# A minibinder against an orfB116 family protein

The target was an STIV orfB116 family protein from the archaeon Metallosphaera sp., possibly a single domain of it.

Target sequence: MTTYVSNSFSLGMIPSGGLLSVVPITKDDFCSAITDGKSIIGHPATAQVLTTMCQKEVKVNRQAVTLQKGDIVVVAQVLTRLDEGKVLSAEEVKQLVEQGKLTFMKVTLL

Starting binder, 87 residues: GKIVVLLFKDGTVKIFTEASKAEEAIAKSHKELSAMLVIPAGKIPVEPGEQEMTLEEFLEMLEEQDSEDARAIREMLENVVEELKNQ

Here is the predicted structure of the unmutated complex.
């Protein structure tokens, strides 16, 4: 079982298909998963926002993965445009979460 | 291709034959989803595009297929539904 940390869920992760559970999770649940999770986030601005939010390093590590049964993907969905070159403050990131512009889910391949 | 079946908490099922449409729906509706099932095209007969039905209607359609694939899919879905009832 591997836990991945991603900025999107892609059907390319399950090329043979499967059954997946989908559960909304809190910011705190997402941030807890980063500790042992494997980042597959490829966008530096997103990684920076999540690092600021969680006060834990979220690495940029663009990687195509194929999920195995029991694998988990914690997904942070940024529903607003992140300006290139702008580093958001902790308060600005908090506002994105409170406004529903940054949301989180846990996807498990059963 | 693939068929994507989204199971919603309210018992609604949405079926997509286009991956981009399914991914858009997942992103927009994730708080209302319980599960998703992704199947290779051809495993079950579905109309192109997007369909909506109840979970019971979907399970009945699978039972009518009388195939090993349809039985396996139905069993997986019934187990997920049973877990959701116990939440």
């Amino acid at each position: 079982m591997t836990t991945y940390v991603s900025n999107s869920f892609s059907l390319g992760m399950i090329p043979s298909g499967g059954l997946l559970s989908v559960v909304p999770i809190t910011k705190d649940d997402f941030c807890s998963a980063i500790t042992d999770g494997k980042s597959i986030i490829g966008h530096p601005a997103t990684a920076q926002v999540l690092t600021t939010m969680c006060q834990k390093e979220v690495k940029v590590n663009r990687q195509a993965v194929t999920l195995q049964k029991g694998d988990i993907v914690v997904v942070a969905q940024v529903l607003t445009r992140l300006d290139e070159g702008k580093v958001l403050s902790a308060e600005e990131v908090k506002q994105l979460v409170e406004q529903g512009k940054l949301t989180f889910m846990k996807v498990t391949l059963l | 291709g693939k068929i994507v079946v989204l199971l919603f908490k309210d018992g609604t099922v949405k079926i997509f034959t286009e991956a981009s449409k399914a991914e858009e729906a997942i992103a927009k509706s994730h708080k209302e989803l319980s599960a998703m099932l992704v199947i290779p095209a051809g495993k079950i007969p579905v109309e192109p595009g997007e369909q909506e039905m109840t979970l019971e209607e979907f399970l009945e359609m699978l039972e009518e297929q009388d195939s090993e694939d349809a039985r396996a899919i139905r069993e997986m879905l019934e187990n997920v539904v049973e877990e959701l009832k116990n939440q």

The site on the target centred on a strand running from Gly18 through Val22, flanked by Phe9, helical Leu11, a loop bearing Ile14 and Pro15, and a neighbouring strand carrying Met105. The binder paired its third strand with the central one and approached the flanks with its first and third helices.

All structures and binding outcomes here were computed, and none was checked by experiment. Each step made one or more swaps in the binder and was compared with the running best.

## The flanks of the site

The predicted verdict on Lys2Ala/Glu23Lys/Ala27Leu was greatly reduced binding. Binder Lys2 had hydrogen-bonded to the backbone of target Leu11 and Ile14 and rested against Pro15. Binder Glu23 had both bonded to and packed against Leu11, while Ala27 grazed target Gln77. The variant could not be placed on the target with confidence, leaving its contacts unknown and no single swap to blame.

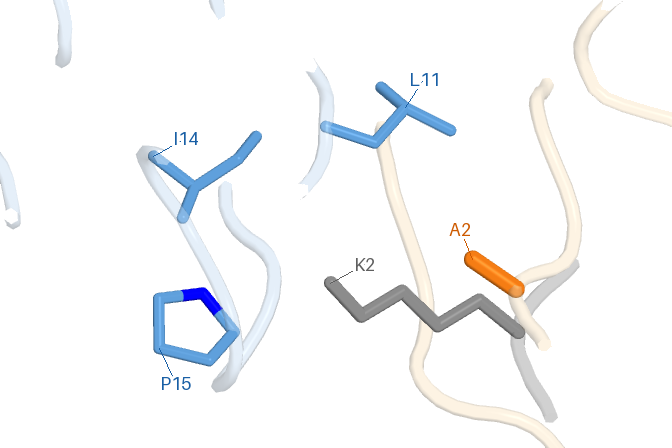
Lys2Ala near target Leu11, Ile14 and Pro15, with the old side chain gray, the new one orange and the target's residues blue. Each close-up shows one of several predicted models, with close polar atoms joined by dashes; the description keeps to bonds found in a majority of the models.

Modelling Lys9Ser suggested essentially unchanged binding. This loop lysine had only brushed target Pro24, and serine made no lasting contact, so little seemed to be at stake. The starting design remained the running best.

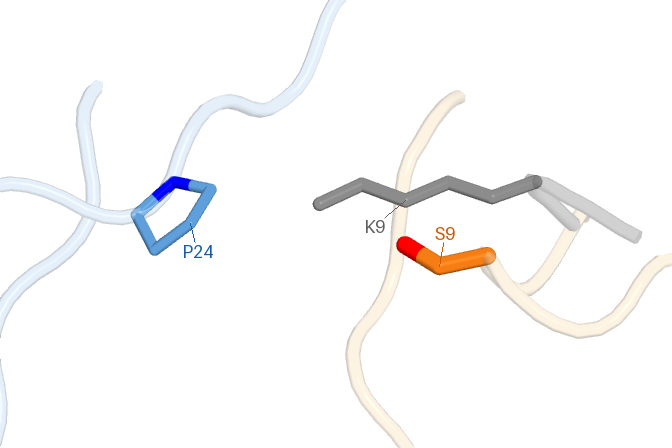
Lys9Ser near target Pro24.

## The strand pairing and its surroundings

With Val80Phe, predicted binding improved, and the swap was carried forward. From the third helix, valine had reached only target Leu19, whereas phenylalanine also met Ser21 and Leu110. The larger ring probably covered nonpolar surface that lay beyond valine's reach.

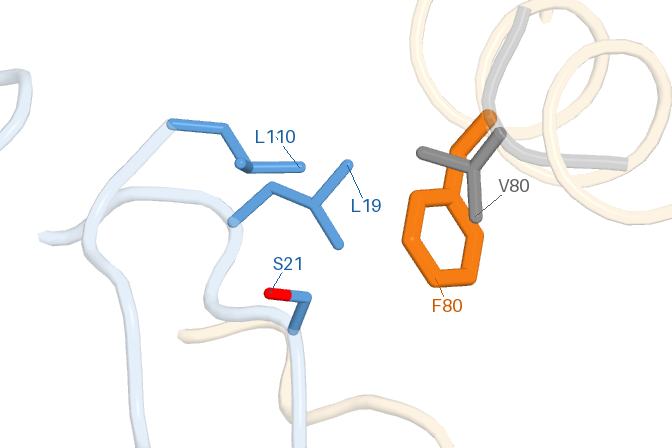
Val80Phe with target Leu19, Ser21 and Leu110.

Computed binding with Glu32Trp/Val38Thr/Met76Phe worsened sharply. Tryptophan lost the contact that binder Glu32 had made with target Pro24. On the third strand, threonine retained valine's contact with target Ile14 and backbone pairing with Gly18, and added a hydrogen bond to Gly18, but no longer packed against Gly17. Phe76 reached target Leu110 as well as Leu19, and binder His30 gained contacts with target Thr103 and Met105. Added contacts were thus no guarantee of a better prediction, and the set was discarded.

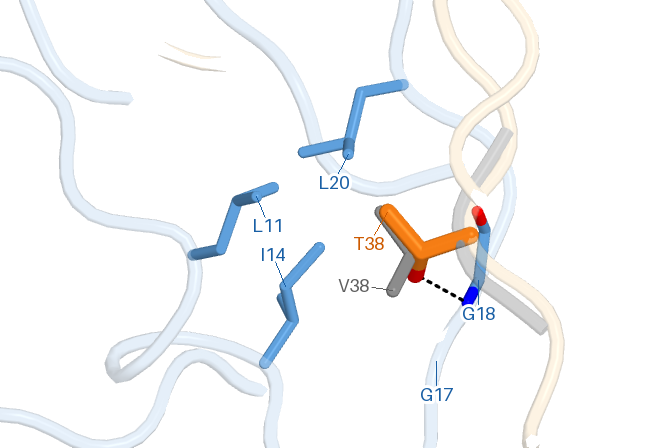
Val38Thr among target Leu11, Ile14, Gly17, Gly18 and Leu20.

Ala19Asp was predicted to enhance affinity and joined the running best. Alanine, in the first helix, had scarcely reached target Leu11, while aspartate packed against it. Binder Ile26 now met target Phe9, and His30 bonded to target Gln77 and touched Met105, although Lys2 lost its hydrogen bonds to the target backbone. Since aspartate is an unlikely partner for leucine, the benefit may have come from a reseating of the helix.

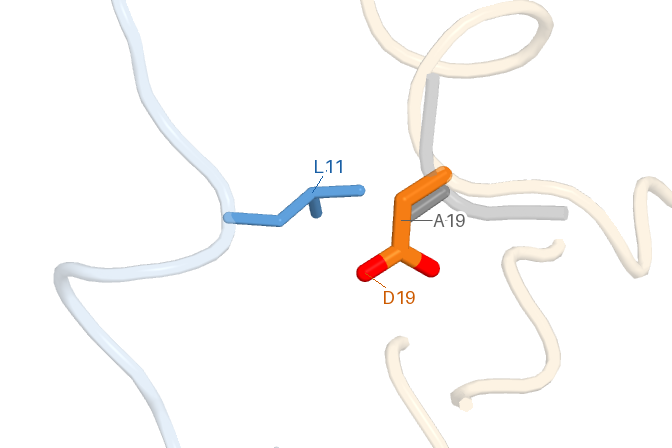
Ala19Asp beside target Leu11.

The Leu37His swap spared predicted affinity but was not adopted. Both side chains lay against target Leu19, suggesting that this third-strand position could accept a more polar ring.

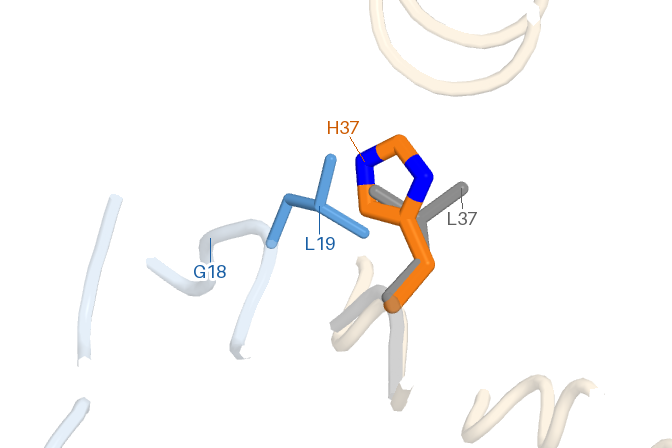
Leu37His beside target Gly18 and Leu19.

The computed verdict on the reversal Phe80Val was reduced binding. Valine held target Leu19 but gave up Leu110. Binder Ser34 also lost its backbone bond to target Val22, and Met36 its contact with Val107, which new contacts from binder Glu23 and Lys31 to target Ser10 and Pro24 apparently did not offset. Phenylalanine stayed, having now been favored in two backgrounds.

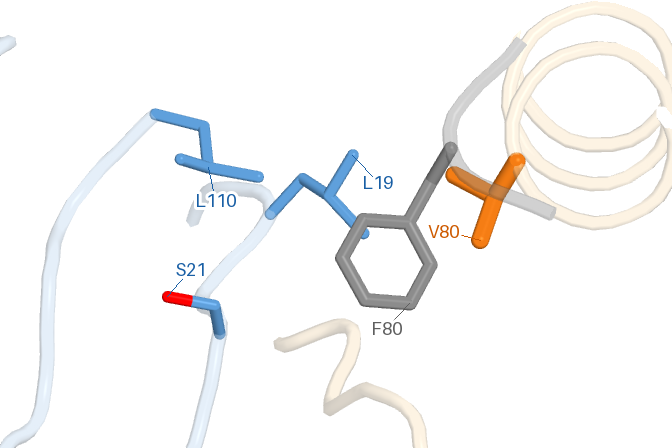
Phe80Val with target Leu19, Ser21 and Leu110.

## An outlying loop and the helical faces

Modelling Asp66Gly indicated much the same binding, and the running best stood. Neither residue in this loop engaged the target steadily, consistent with a position outside the interface.

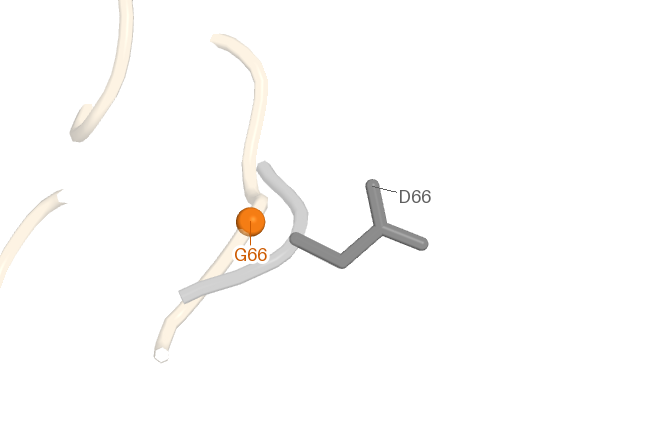
Asp66Gly, with no target residue close enough to be drawn.

For His30Ser/Met76Arg/Glu78Ile, predicted binding improved, and all three swaps were kept. In the first helix, serine retained histidine's contact with target Met105 but lost Thr103 and the hydrogen bond to Gln77. Arginine packed against target Leu19 as methionine had, plausibly through the nonpolar stem of its side chain. Binder position 78 made no consistent contact before or after, while Lys9 settled against target Pro24. These contacts did not explain the gain, and no swap could be credited alone.

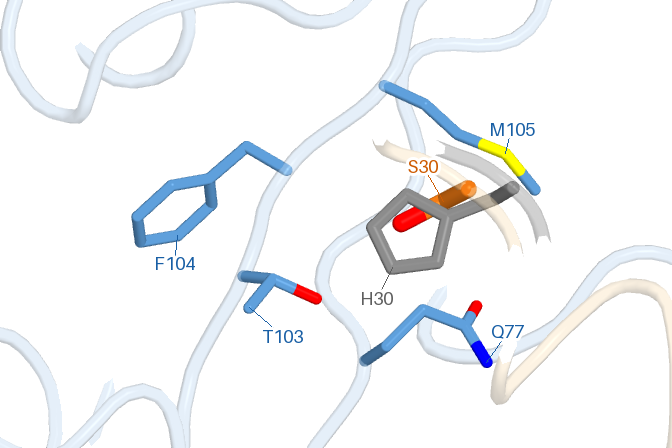
His30Ser near target Gln77, Thr103 and Met105.

Predicted binding with Lys2Gln/Asp19Phe/Glu23His fell steeply, and the set was dropped. Gln2 traded lysine's packing on target Pro15 for a bond to its backbone and a contact with Leu11. Phe19 touched target Leu11 as aspartate had, but His23 lost both the packing and the backbone hydrogen bond that glutamate had made there. Binder Lys9, Ser30 and Lys31 also came away from target Pro24, Met105 and Thr103, respectively.

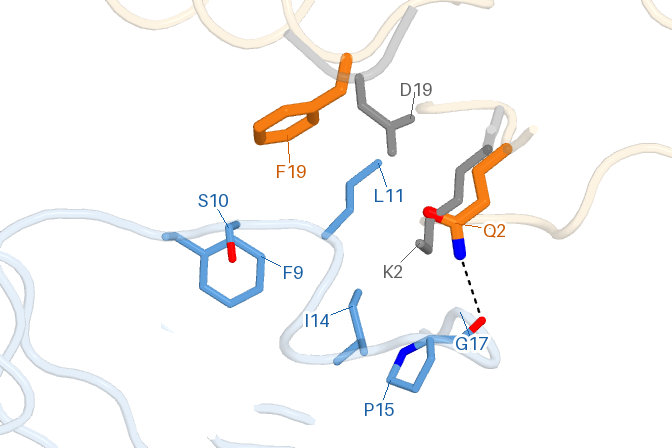
Lys2Gln and Asp19Phe near target Phe9, Leu11, Ile14 and Pro15.

Glu23Ser/Leu33Met/Arg76Phe was predicted to be strongly affinity-reducing and was likewise dropped. The short serine only grazed target Leu11, without glutamate's hydrogen bond. Met33 and Phe76 preserved the contacts with target Val22 and Leu19, yet binder Met36 lost target Val22 and Val107, and Val38 lost Leu11. Every set replacing Glu23 had fared badly, suggesting that its carboxylate helped anchor the helix to the target backbone, although it was never swapped alone.

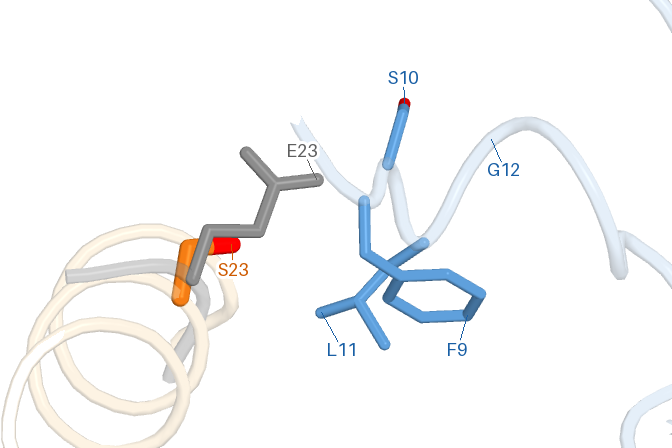
Glu23Ser near target Phe9, Ser10, Leu11 and Gly12.

## The third strand and the loop before it

The Leu33Gly swap severely compromised predicted affinity and was not kept. Leucine had packed against target Val22, whereas glycine merely skimmed Val22, Val23 and Pro24. Binder Lys9, Lys31 and Met36 also lost target Pro24, Thr103 and Val107, respectively. Removing the side chain probably sacrificed nonpolar burial and loosened the loop leading into the strand.

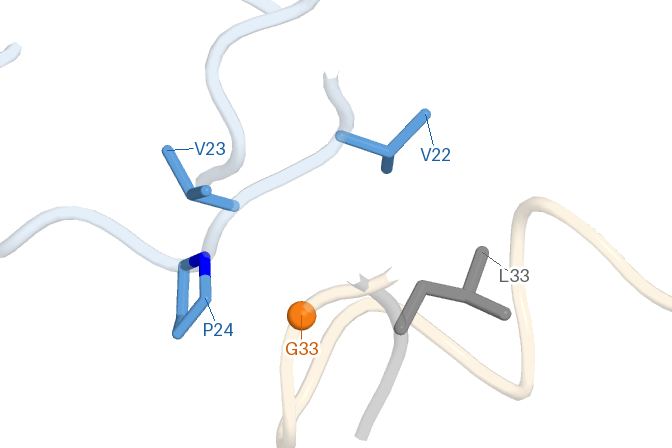
Leu33Gly beside target Val22, Val23 and Pro24.

The predicted verdict on Met36Ile was little change, so methionine stayed. Isoleucine maintained the backbone pairing with target Leu20 and the packing against Phe9, Leu20 and Val22. It missed Val107, and binder Val38 slipped from target Leu11, but either hydrophobic side chain seemed to fill the patch adequately.

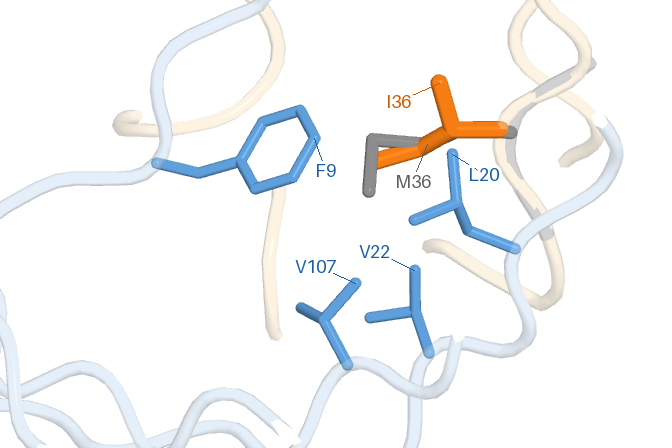
Met36Ile among target Phe9, Leu20, Val22 and Val107.

Modelling Ser34Asp also suggested unchanged binding, and serine was retained. Both residues bonded to target Val22 from backbone to backbone, which probably made the side chain a minor concern.

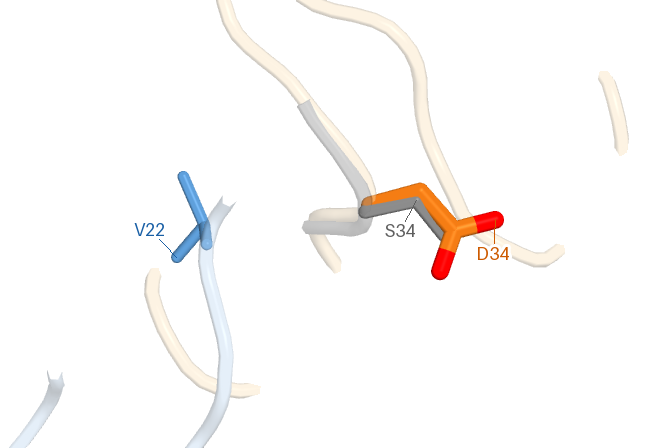
Ser34Asp beside target Val22.

With Leu33His, computed binding suffered heavily, and leucine remained. Histidine still lay against target Val22, though binder Lys9 lost target Pro24. Contact alone appeared insufficient: a flat, polar ring was probably a poor substitute for leucine's branched hydrocarbon.

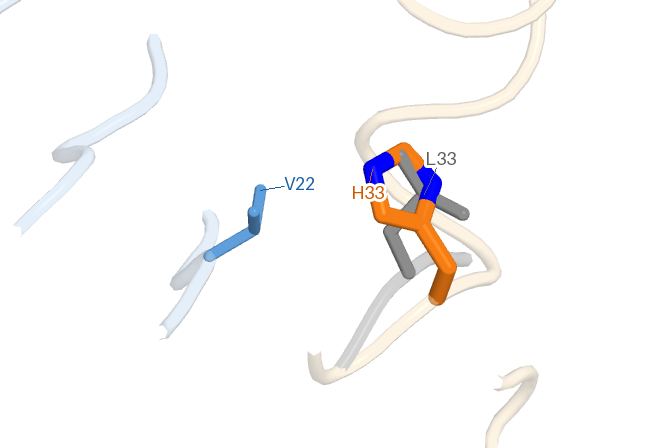
Leu33His beside target Val22.

Predicted binding with Val38His worsened greatly, and the swap was rejected. Histidine still touched target Leu11 and Gly17 but lost Ile14 and the backbone pairing with Gly18. Binder Lys2 gained a bond to the backbone of target Pro15, while Lys9, Ser30 and Lys31 lost their partners on the opposite flank. The ring was probably too bulky and polar for this spot, disturbing the strand pairing.

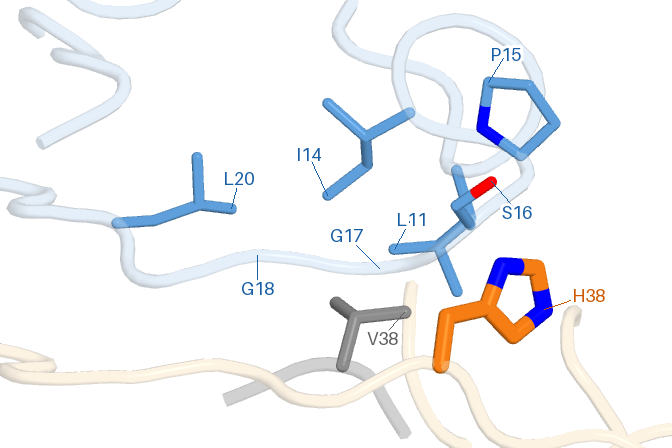
Val38His among target Leu11, Ile14, Gly17 and Gly18.

## What the target asks of a binder

The best design overall carried Ala19Asp/His30Ser/Met76Arg/Glu78Ile/Val80Phe. It was predicted to bind far better than the start, with a confidently modelled interface.

Final binder: GKIVVLLFKDGTVKIFTEDSKAEEAIAKSSKELSAMLVIPAGKIPVEPGEQEMTLEEFLEMLEEQDSEDARAIRERLINFVEELKNQ

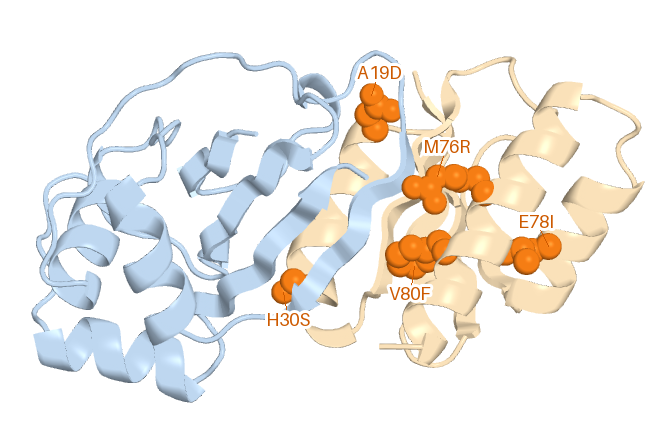
The final complex, with the target pale blue, the binder pale orange and the side chains that differ from the start as orange spheres.

The predictions favored an intact strand pairing, joining binder positions 34, 36 and 38 to the backbone of target Val22, Leu20 and Gly18. Around it, they favored leucine at binder position 33 against target Val22, methionine or isoleucine at 36 against target Phe9 and Leu20, a compact valine at 38 against target Ile14, and phenylalanine at 80 spanning target Leu19 and Leu110. Beside target Leu11, they preferred aspartate to alanine at binder position 19 and, less certainly, supported keeping Glu23. Binder Ser30, Arg76 and Ile78 were supported only as a group, while positions 9, 34, 37 and 66 tolerated the alternatives tried.

The predictions argued against glycine or histidine at binder position 33, histidine at 38, and shrinking Phe80 to valine. Replacing Glu23 or placing phenylalanine at 76 also warranted caution, though both were seen only alongside other swaps.